# Changing an antibody Fv against a BEACH domain-containing protein

The target is a BEACH domain-containing protein, and the binder is an antibody Fv. Residues are numbered sequentially along each chain, without an antibody numbering scheme.

Target sequence: MQTLTDNRLDFHQKLEFVWDETFLTGKTYFQPPSNIKLEYPCMVYEPSGIENRNADNEPYRRNFRYSVKVISKSPLHPVIDRLLNFKYCTYDRHYVADGLNHDVFTIYN

Starting design: VH: QVQLVQSGAEVKKPGASVKVSCKASGYTFTDYTIHWVRQAPGQRLEWMGDIYVIADVTGYNQKFKGRVTITRDTSASTAYMELSSLRSEDTAVYYCARGKGGRLDSWGQGTLVTVSS VL: DIVMTQSPLSLPVTPGEPASISCRSRQSLLLSNGINPLAWYLQKPGQSPQLLIYKASNRFSGVPDRFSGSGSGTDFTLKISRVEAEDVGVYYCFQLLQLPYTFGGGTKLEIK

This is the structural model for those sequences.
């Protein structure tokens, strides 16, 4: 069964792929401390849950839920489109704070 | 030497499905994206979709709307493109291409799929 | 879909003379970081396409320096400073800004 650390590193790599395929130079932050000055555009993500699927009274597989925020000075439609192609992705909301666009997703990995 | 070798030509009837394979060699298969591009006779190249091999994340051209499925088998260093509900206008040469940062820098030899009644 | 329009459709050229191929996108391809995700491919007769230029102006490894790409936003140009017989084929521009990625209609380069 995949550990949380292994799943997170795999997921981080998938998010880095989004930057590569959209030609955008962005930063990917896992649970950054509140005192870190973020560079934009960026993705900020954190774990938001773990879901087990069972077979024969044992976990069949483990689904790790992440909250992902895309934060940018200008709209990043190519990034949003690629994230929406993730197999288990929900686009939760968009908002503007401090002049920055925030696009929020729930993605299972 | 980077090489992409595709499965052989196919003749299909309308309504059938086709699955084209693309076997990679000479590089680390999981480090690259595989793209699928087709070309109907006398027509421009048309992008169908891609797969980021290590992550199993796909992107599709909505024109094909659920008729195309791109997959891979990392143990066989092989990507696949399956096109269902075939129509005569799907007659084309189908190419796979290796990509990194959007550069399609190595292409398979092409697979002719002919759809006729 | 981003429509890519190429001109001319056919370009007969005398060997040794220059050639210029235009590609126009219906919307700007320019990203906020200054990159234009536009590529140029050559498909020689009976062959698979081959990459020439990426990011509008970057020559791919092994491509002769007589090939150059330029342009930004909506207007892009591929130039061949001295056409050789081996340059015959169809040239395609290709945008990678957003899905679906799209090719131009092609420009057929022919020897007069």
């Amino acid at each position: 069964m995949q550990t949380l650390t292994d799943n997170r590193l795999d997921f981080h790599q998938k998010l880095e792929f989004v930057w590569d395929e959209t030609f955008l130079t962005g930063k990917t932050y896992f649970q950054p401390p509140s005192n870190i000055k973020l560079e934009y555009p960026c993705m900020v993500y954190e774990p938001s849950g773990i879901e087990n699927r069972n077979a024969d009274n044992e976990p069949y597989r483990r689904n790790f839920r992440y909250s992902v925020k895309v934060i940018s000075k200008s709209p990043l439609h190519p990034v949003i489109d690629r994230l929406l192609n993730f197999k288990y992705c929900t686009y939760d909301r968009h908002y503007v704070a401090d002049g920055l666009n925030h696009d929020v997703f729930t993605i299972y990995n | 030497q980077v090489q992409l070798v595709q499965s052989g030509a196919e003749v299909k009837k309308p309504g059938a499905s086709v699955k084209v394979s693309c076997k990679a060699s000479g590089y680390t298969f999981t480090d690259y994206t595989i793209h699928w591009v087709r070309q109907a006779p006398g027509q421009r190249l048309e992008w169908m979709g891609d797969i980021y091999v290590i992550a199993d994340v796909t992107g599709y051209n909505q024109k094909f709307k659920g008729r195309v499925t791109i997959t891979r088998d990392t143990s066989a260093s092989t990507a696949y493109m399956e096109l269902s509900s075939l129509r005569s206008e799907d007659t084309a040469v189908y190419y796979c291409a290796r990509g990194k940062g959007g550069r399609l820098d190595s292409w398979g030899q092409g697979t002719l799929v002919t759809v006729s009644s | 879909d981003i429509v890519m329009t190429q001109s001319p459709l056919s370009l007969p050229v005398t060997p040794g003379e220059p050639a210029s191929i235009s590609c126009r996108s219906r919307q700007s391809l320019l990203l906020s970081n200054g990159i234009n995700p536009l590529a140029w491919y050559l498909q020689k007769p009976g062959q698979s396409p081959q990459l020439l230029i990426y990011k509008a102006s970057n020559r791919f490894s092994g491509v002769p320096d007589r090939f150059s790409g330029s342009g930004s936003g909506t207007d892009f140009t591929l130039k061949i400073s001295r056409v050789e017989a081996e340059d015959v084929g169809v040239y395609y521009c290709f945008q990678l800004l957003q899905l679906p990625y799209t090719f131009g209609g092609g420009t057929k380069l022919e020897i007069k």

The heavy-chain CDR-H2 lies against target K14, F17, R82, N85 and F86, while light-chain residues gather around F23 in a target loop. All structures and shifts in binding here come from computation, not experiment. Each variant is compared with the parent, the best design up to that point.

## Heavy-chain D50→P and light-chain Y101→I

Heavy-chain D50 forms a salt bridge with target R82 but sits near the like-charged E21, and light-chain Y101 hydrogen-bonds to R82. What happens when both become nonpolar?

Prediction: Binding is weaker, and the model cannot place the variant reliably. Removing both polar partners of R82 is a likely cause, though the changes cannot be judged separately.

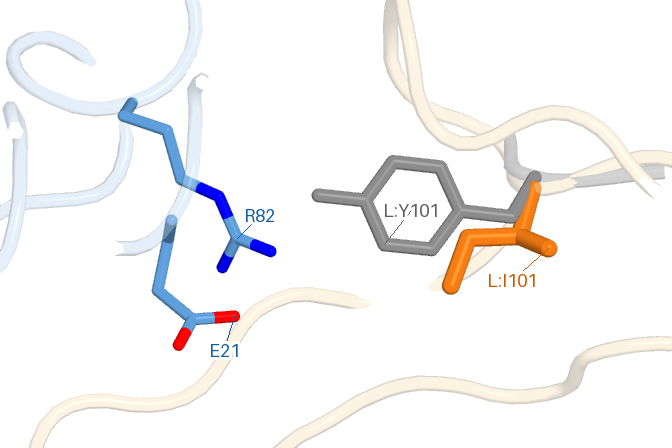
Light-chain Y101→I is laid onto the parent's pose near target E21 and R82, with the old side chain gray, the new one orange and target residues blue. In every panel, a dashed line is a polar contact in that particular model; the discussion ignores those that don't recur across predictions.

## Heavy-chain D31→E

D31, in CDR-H1, makes no consistent contact with the target. Does a longer acid matter?

Prediction: The change is tolerated, with about the same result, and the parent stays. E31 does not engage the target either, although heavy-chain T33 gains a hydrogen bond to target E21.

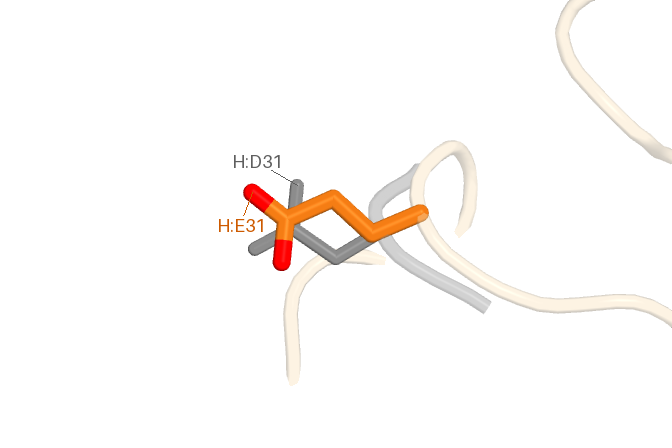
Heavy-chain D31→E is shown with no target residue near enough to draw.

## Heavy-chain Y52→E and A55→V

In CDR-H2, Y52 rests against target F17 and A55 against K14. How do an acid and a branched side chain fare here?

Prediction: The pair is damaging and leaves the pose uncertain. Putting a charge beside the hydrophobic F17 may be responsible, but valine could also contribute.

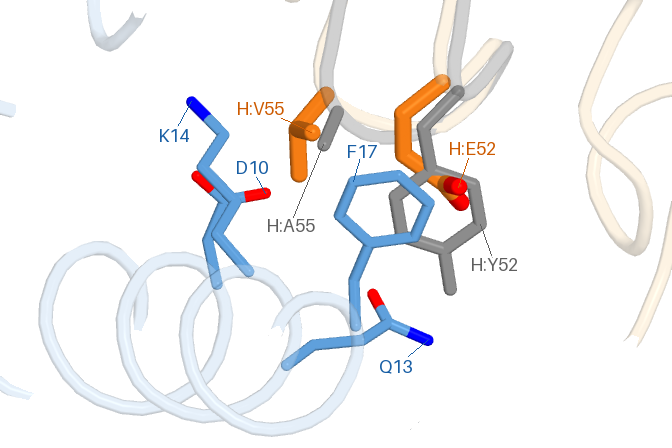
Heavy-chain Y52→E and A55→V are laid onto the parent's pose near target D10, Q13, K14 and F17.

## Heavy-chain A55→W

The methyl group of A55 meets target K14. What does a large ring do in its place?

Prediction: Binding is essentially unchanged, so alanine stays. W55 spreads across target D10, Q13, K14 and F17, and heavy-chain D50 is no longer close to E21. There appears to be room here, but filling it brings no clear gain.

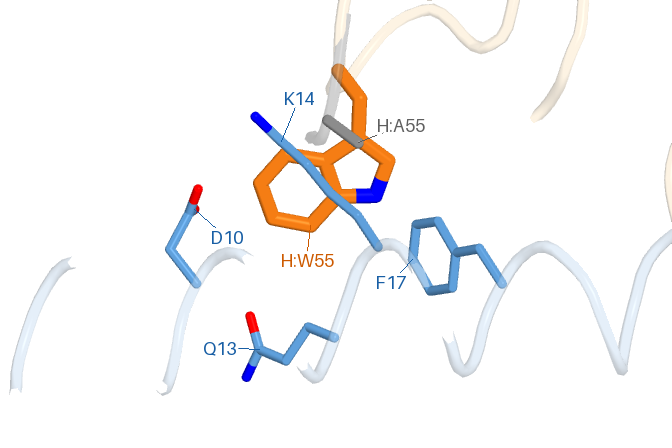
Heavy-chain A55→W is shown with target D10, Q13, K14 and F17.

## Heavy-chain T58→A and G101→K

T58, in CDR-H2, makes a backbone hydrogen bond to target N85, while G101, in CDR-H3, only grazes D20, E21 and F23. What follows from shortening one and making the other a lysine?

Prediction: The model finds this variant more likely to bind, and it becomes the parent. K101 lies against target D20 and makes a backbone hydrogen bond to E21, while A58 only brushes N85. Heavy-chain D50 is no longer near E21. A positive charge plausibly suits this acidic patch, though neither change is tested alone.

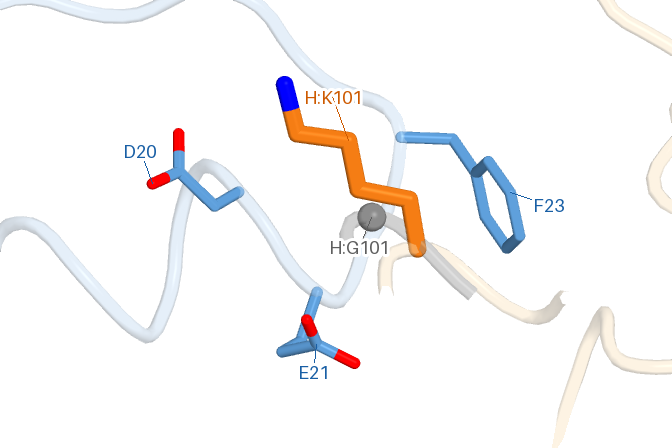
Heavy-chain G101→K is shown with target D20, E21 and F23.

## Heavy-chain K101→I

K101 contacts target D20 and bonds through the backbone to E21. Can isoleucine do the same job?

Prediction: Binding is much weaker, with no dependable pose. Both glycine and lysine give a defined complex, so a branched, nonpolar side chain probably fits poorly beside these acids.

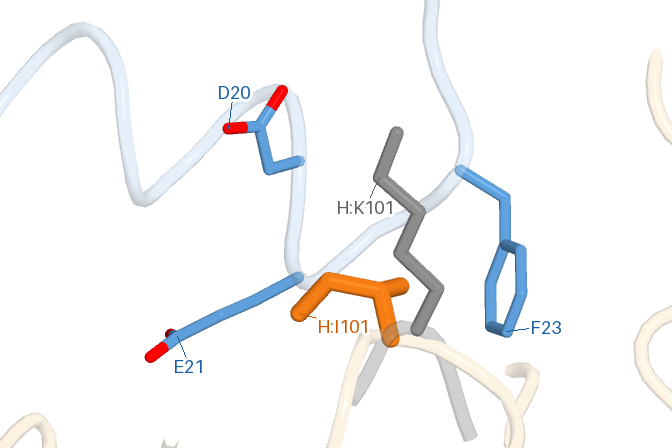
Heavy-chain K101→I is shown with target D20, E21 and F23.

## Light-chain L31→D

L31, in CDR-L1, leans on target F23. What does a negative charge do there?

Prediction: The variant is a poorer binder. D31 touches target L24 instead, and the hydrogen bonds from light-chain N33 to F23 and heavy-chain K101 to E21 disappear. Heavy-chain T33 gains a bond to E21, and heavy-chain I54 meets Q13 and F17, but these apparently cannot offset the loosened hold on F23.

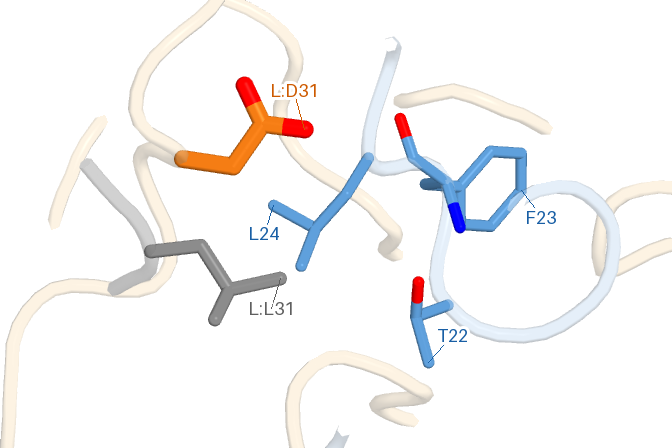
Light-chain L31→D is shown with target T22, F23 and L24.

## Light-chain I35→V

I35, also in CDR-L1, sits against target F23. Does removing one carbon matter?

Prediction: The change is tolerated without clear benefit, and isoleucine stays. V35 still reaches F23, suggesting that either branched hydrophobic residue serves.

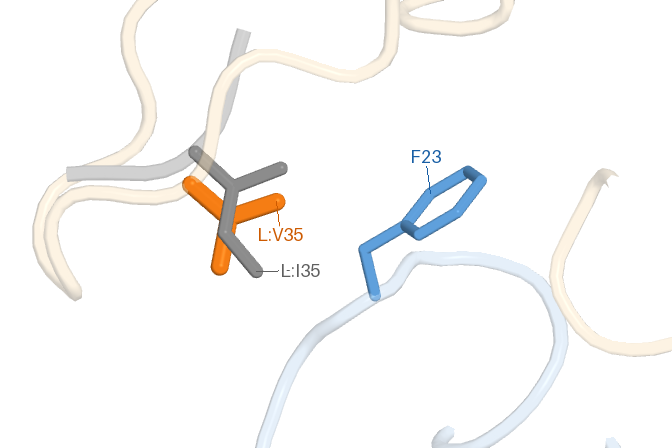
Light-chain I35→V is shown with target F23.

## Light-chain L31→R

L31 offers target F23 a nonpolar surface. How does a long, positively charged side chain compare?

Prediction: Arginine is severely damaging, and the model finds no convincing pose. Since aspartate also does worse, this position seems to need hydrophobic contact rather than either charge.

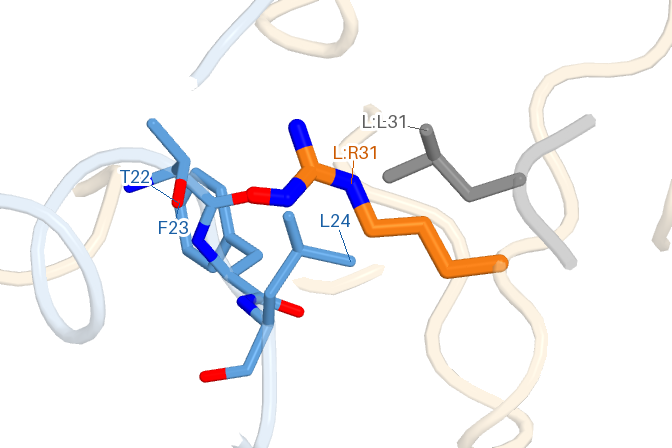
Light-chain L31→R is shown with target T22, F23 and L24.

## Heavy-chain T33→V

T33, in CDR-H1, touches target F17. What if a methyl replaces its hydroxyl?

Prediction: The change is advantageous and is carried forward. V33 contacts both F17 and E21, and heavy-chain I54 also settles against F17. Valine keeps the shape of threonine while probably matching the aromatic ring better.

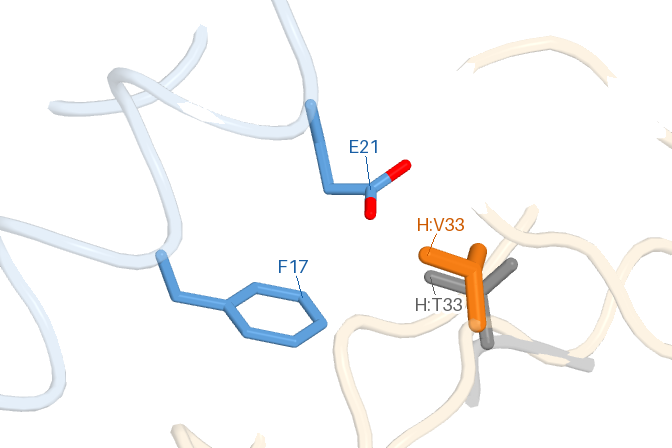
Heavy-chain T33→V is shown with target F17 and E21.

## Heavy-chain D50→S

D50, in CDR-H2, forms the salt bridge with target R82. Can a small, neutral polar residue stand in?

Prediction: The variant is far less likely to bind, and its pose is unresolved. This single change points to the charge pair as an anchor, consistent with the earlier variant containing P50.

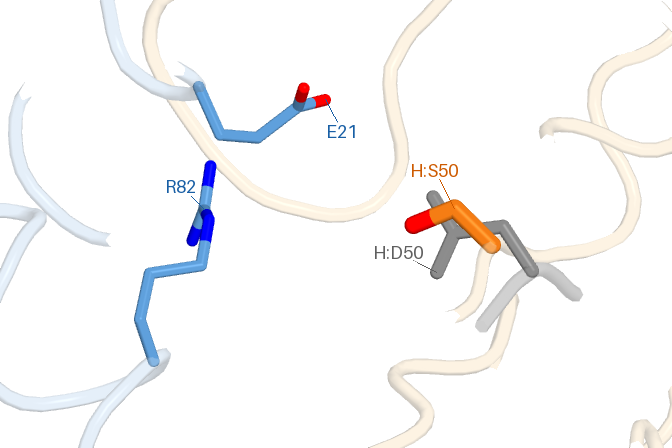
Heavy-chain D50→S is shown with target E21 and R82.

## Heavy-chain I54→Y

I54, in CDR-H2, lies against target Q13 and F17. What does an aromatic ring with a hydroxyl do here?

Prediction: Binding is stronger, making this the new parent. Y54 hydrogen-bonds to target D10 and Q13 and rests against Q13 and K14. Tyrosine likely suits this polar stretch of helix because it offers both a broad surface and a bonding group.

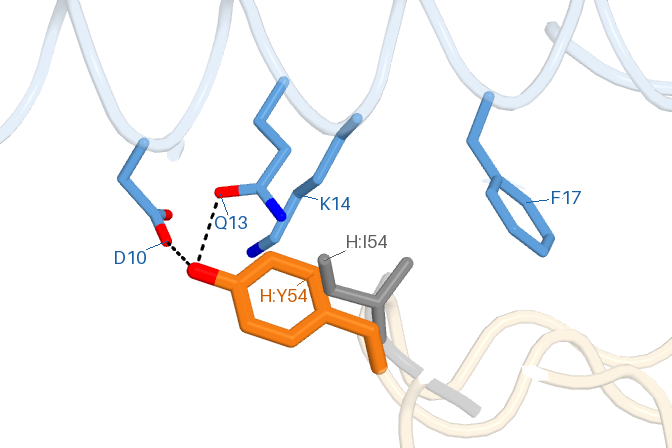
Heavy-chain I54→Y is shown with target D10, Q13, K14 and F17.

## Light-chain N33→V

N33, in CDR-L1, hydrogen-bonds to the backbone of target F23. How does a nonpolar residue fare?

Prediction: The result is a poorer binder. V33 touches target L24, but its side chain cannot hydrogen-bond. The lost bond probably helps hold the target loop in place.

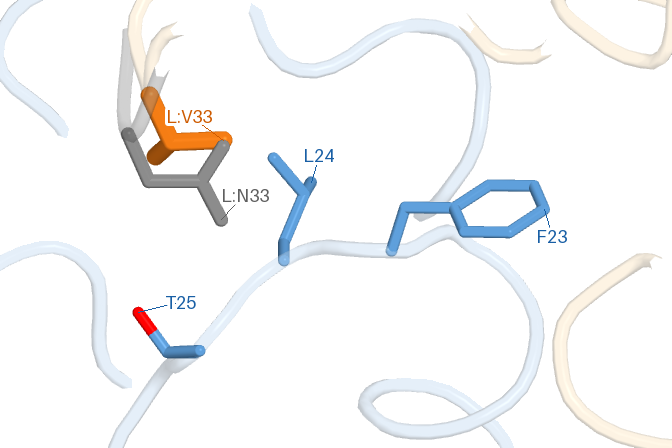
Light-chain N33→V is shown with target F23, L24 and T25.

## Heavy-chain D56→N and light-chain L99→V

In this parent, heavy-chain D56 forms a salt bridge with target K87, and light-chain L99, in CDR-L3, lies along R82. What comes of neutralizing one and shortening the other?

Prediction: Together the changes are damaging. N56 has no lasting target contact, and V99 hardly reaches R82. Either loss could contribute.

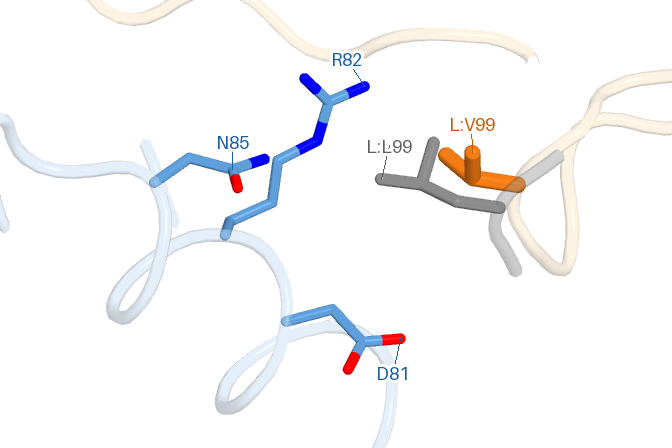
Light-chain L99→V is shown with target D81, R82 and N85.

## Heavy-chain D56→E

D56, in CDR-H2, pairs with target K87. What if the charge stays but the side chain lengthens?

Prediction: Binding is about the same, so aspartate remains. E56 makes no regular target contact, which suggests that the salt bridge itself is dispensable. That shifts suspicion toward L99→V in the previous variant, although negative charge at heavy-chain 56 could still matter.

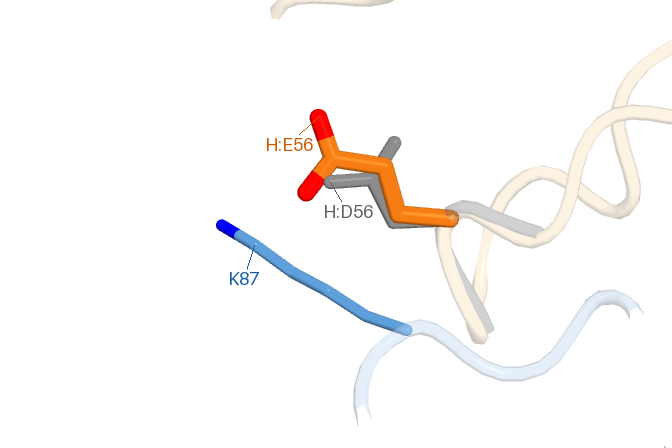
Heavy-chain D56→E is shown with target K87.

## Heavy-chain V57→A

V57, in CDR-H2, contacts target N85 and F86. What does a smaller side chain do?

Prediction: This is a better binder, and it becomes the parent. A57 keeps both contacts, and heavy-chain A55 now reaches F86. Less bulk may let the loop sit closer to the target.

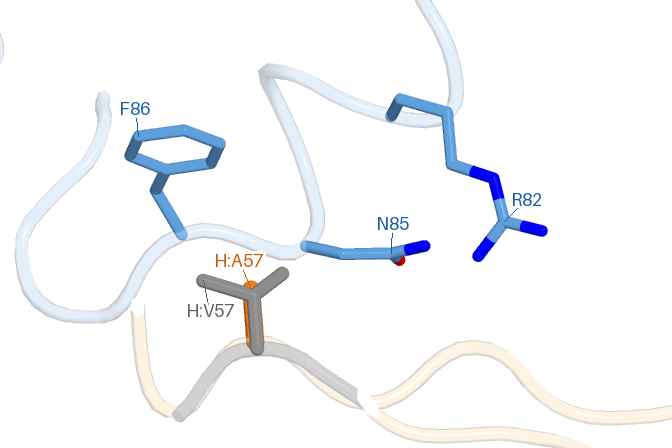
Heavy-chain V57→A is shown with target R82, N85 and F86.

## Heavy-chain Y52→W and D56→T

Y52 now touches target F17, V18, E21 and R82 and hydrogen-bonds to R82, while D56 pairs with K87. How do a larger ring and a neutral residue compare?

Prediction: Binding is weaker. W52 touches the same residues but lacks the hydrogen bond, and T56 does not engage the target. Heavy-chain Y54 no longer rests on D10, nor A55 on F86, though light-chain L31 gains contact with L24. Losing the tyrosine hydroxyl is a plausible cause, but T56 may share the blame.

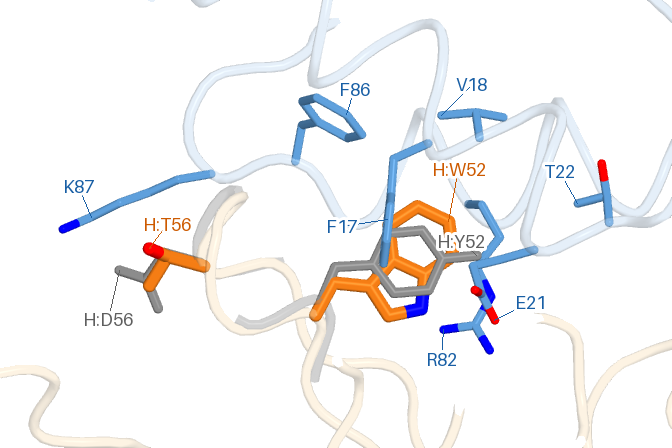
Heavy-chain Y52→W and D56→T are shown with target F17, V18, E21, T22, R82, F86 and K87.

## Heavy-chain Y32→E

Y32, in CDR-H1, makes only glancing contact with target F17. What happens with an acid here?

Prediction: The variant is a much poorer binder. E32 has no stable target contact. Heavy-chain Y52 loses its bond to R82 and A55 its contact with F86, while K101 gains contact with F23. The slight direct contact of Y32 does not explain so large an effect, so its ring may support the neighboring loops.

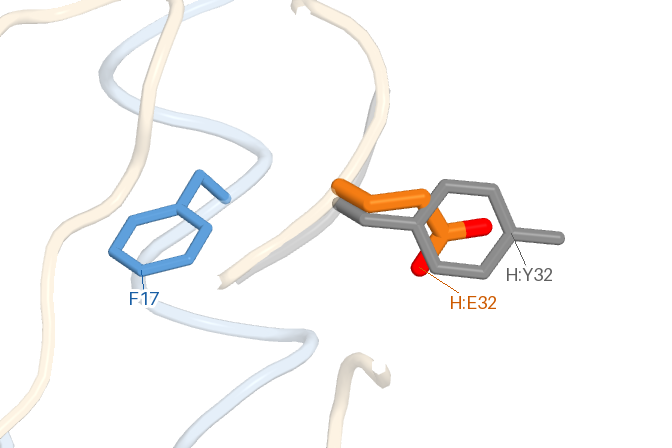
Heavy-chain Y32→E is shown with target F17.

## The final design

The best design carries heavy-chain T33→V, I54→Y, V57→A, T58→A and G101→K, with the light chain unchanged. Its predicted binding is much stronger than that of the start, and the model is confident in its interface.

Final design: VH: QVQLVQSGAEVKKPGASVKVSCKASGYTFTDYVIHWVRQAPGQRLEWMGDIYVYADAAGYNQKFKGRVTITRDTSASTAYMELSSLRSEDTAVYYCARGKKGRLDSWGQGTLVTVSS VL: DIVMTQSPLSLPVTPGEPASISCRSRQSLLLSNGINPLAWYLQKPGQSPQLLIYKASNRFSGVPDRFSGSGSGTDFTLKISRVEAEDVGVYYCFQLLQLPYTFGGGTKLEIK

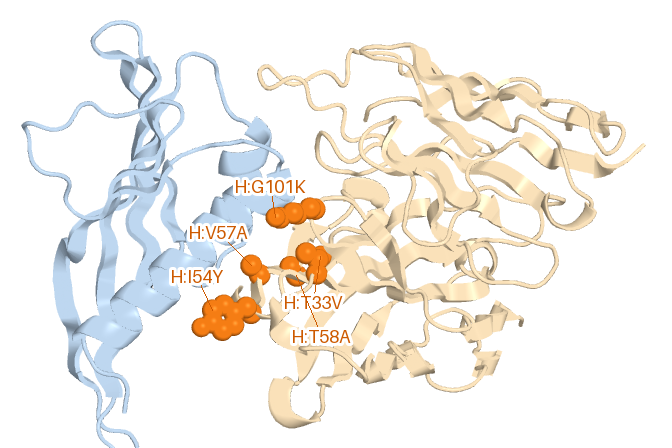
The whole final complex is shown with the target pale blue, the binder pale orange and the side chains that differ from the start as orange spheres.

## What this target wants from a binder

The predictions favor a hydrophobic cradle for target F23. Light-chain L31, I35, P37, K55 and L96 surround it, with valine also acceptable at 35, while light-chain N33 bonds to its backbone. At target R82, they favor the acid of heavy-chain D50, supported by hydrogen bonds from heavy-chain Y52 and light-chain Y101 and contact from light-chain L99. Those three supporting residues are changed only in pairs with other changes, so their individual importance is less certain.

Elsewhere on the heavy chain, the model prefers nonpolar V33 beside target F17, Y54 bonding to D10, small A57 against N85 and F86, and K101 beside the acidic D20 and E21. Heavy-chain 31 and 55 have some latitude, and 56 accepts either acid.

The predictions argue against charge at light-chain 31, valine at light-chain 33, removing the acid at heavy-chain 50, and isoleucine at heavy-chain 101. They also favor keeping heavy-chain Y32 over an acid, even though it hardly meets the target.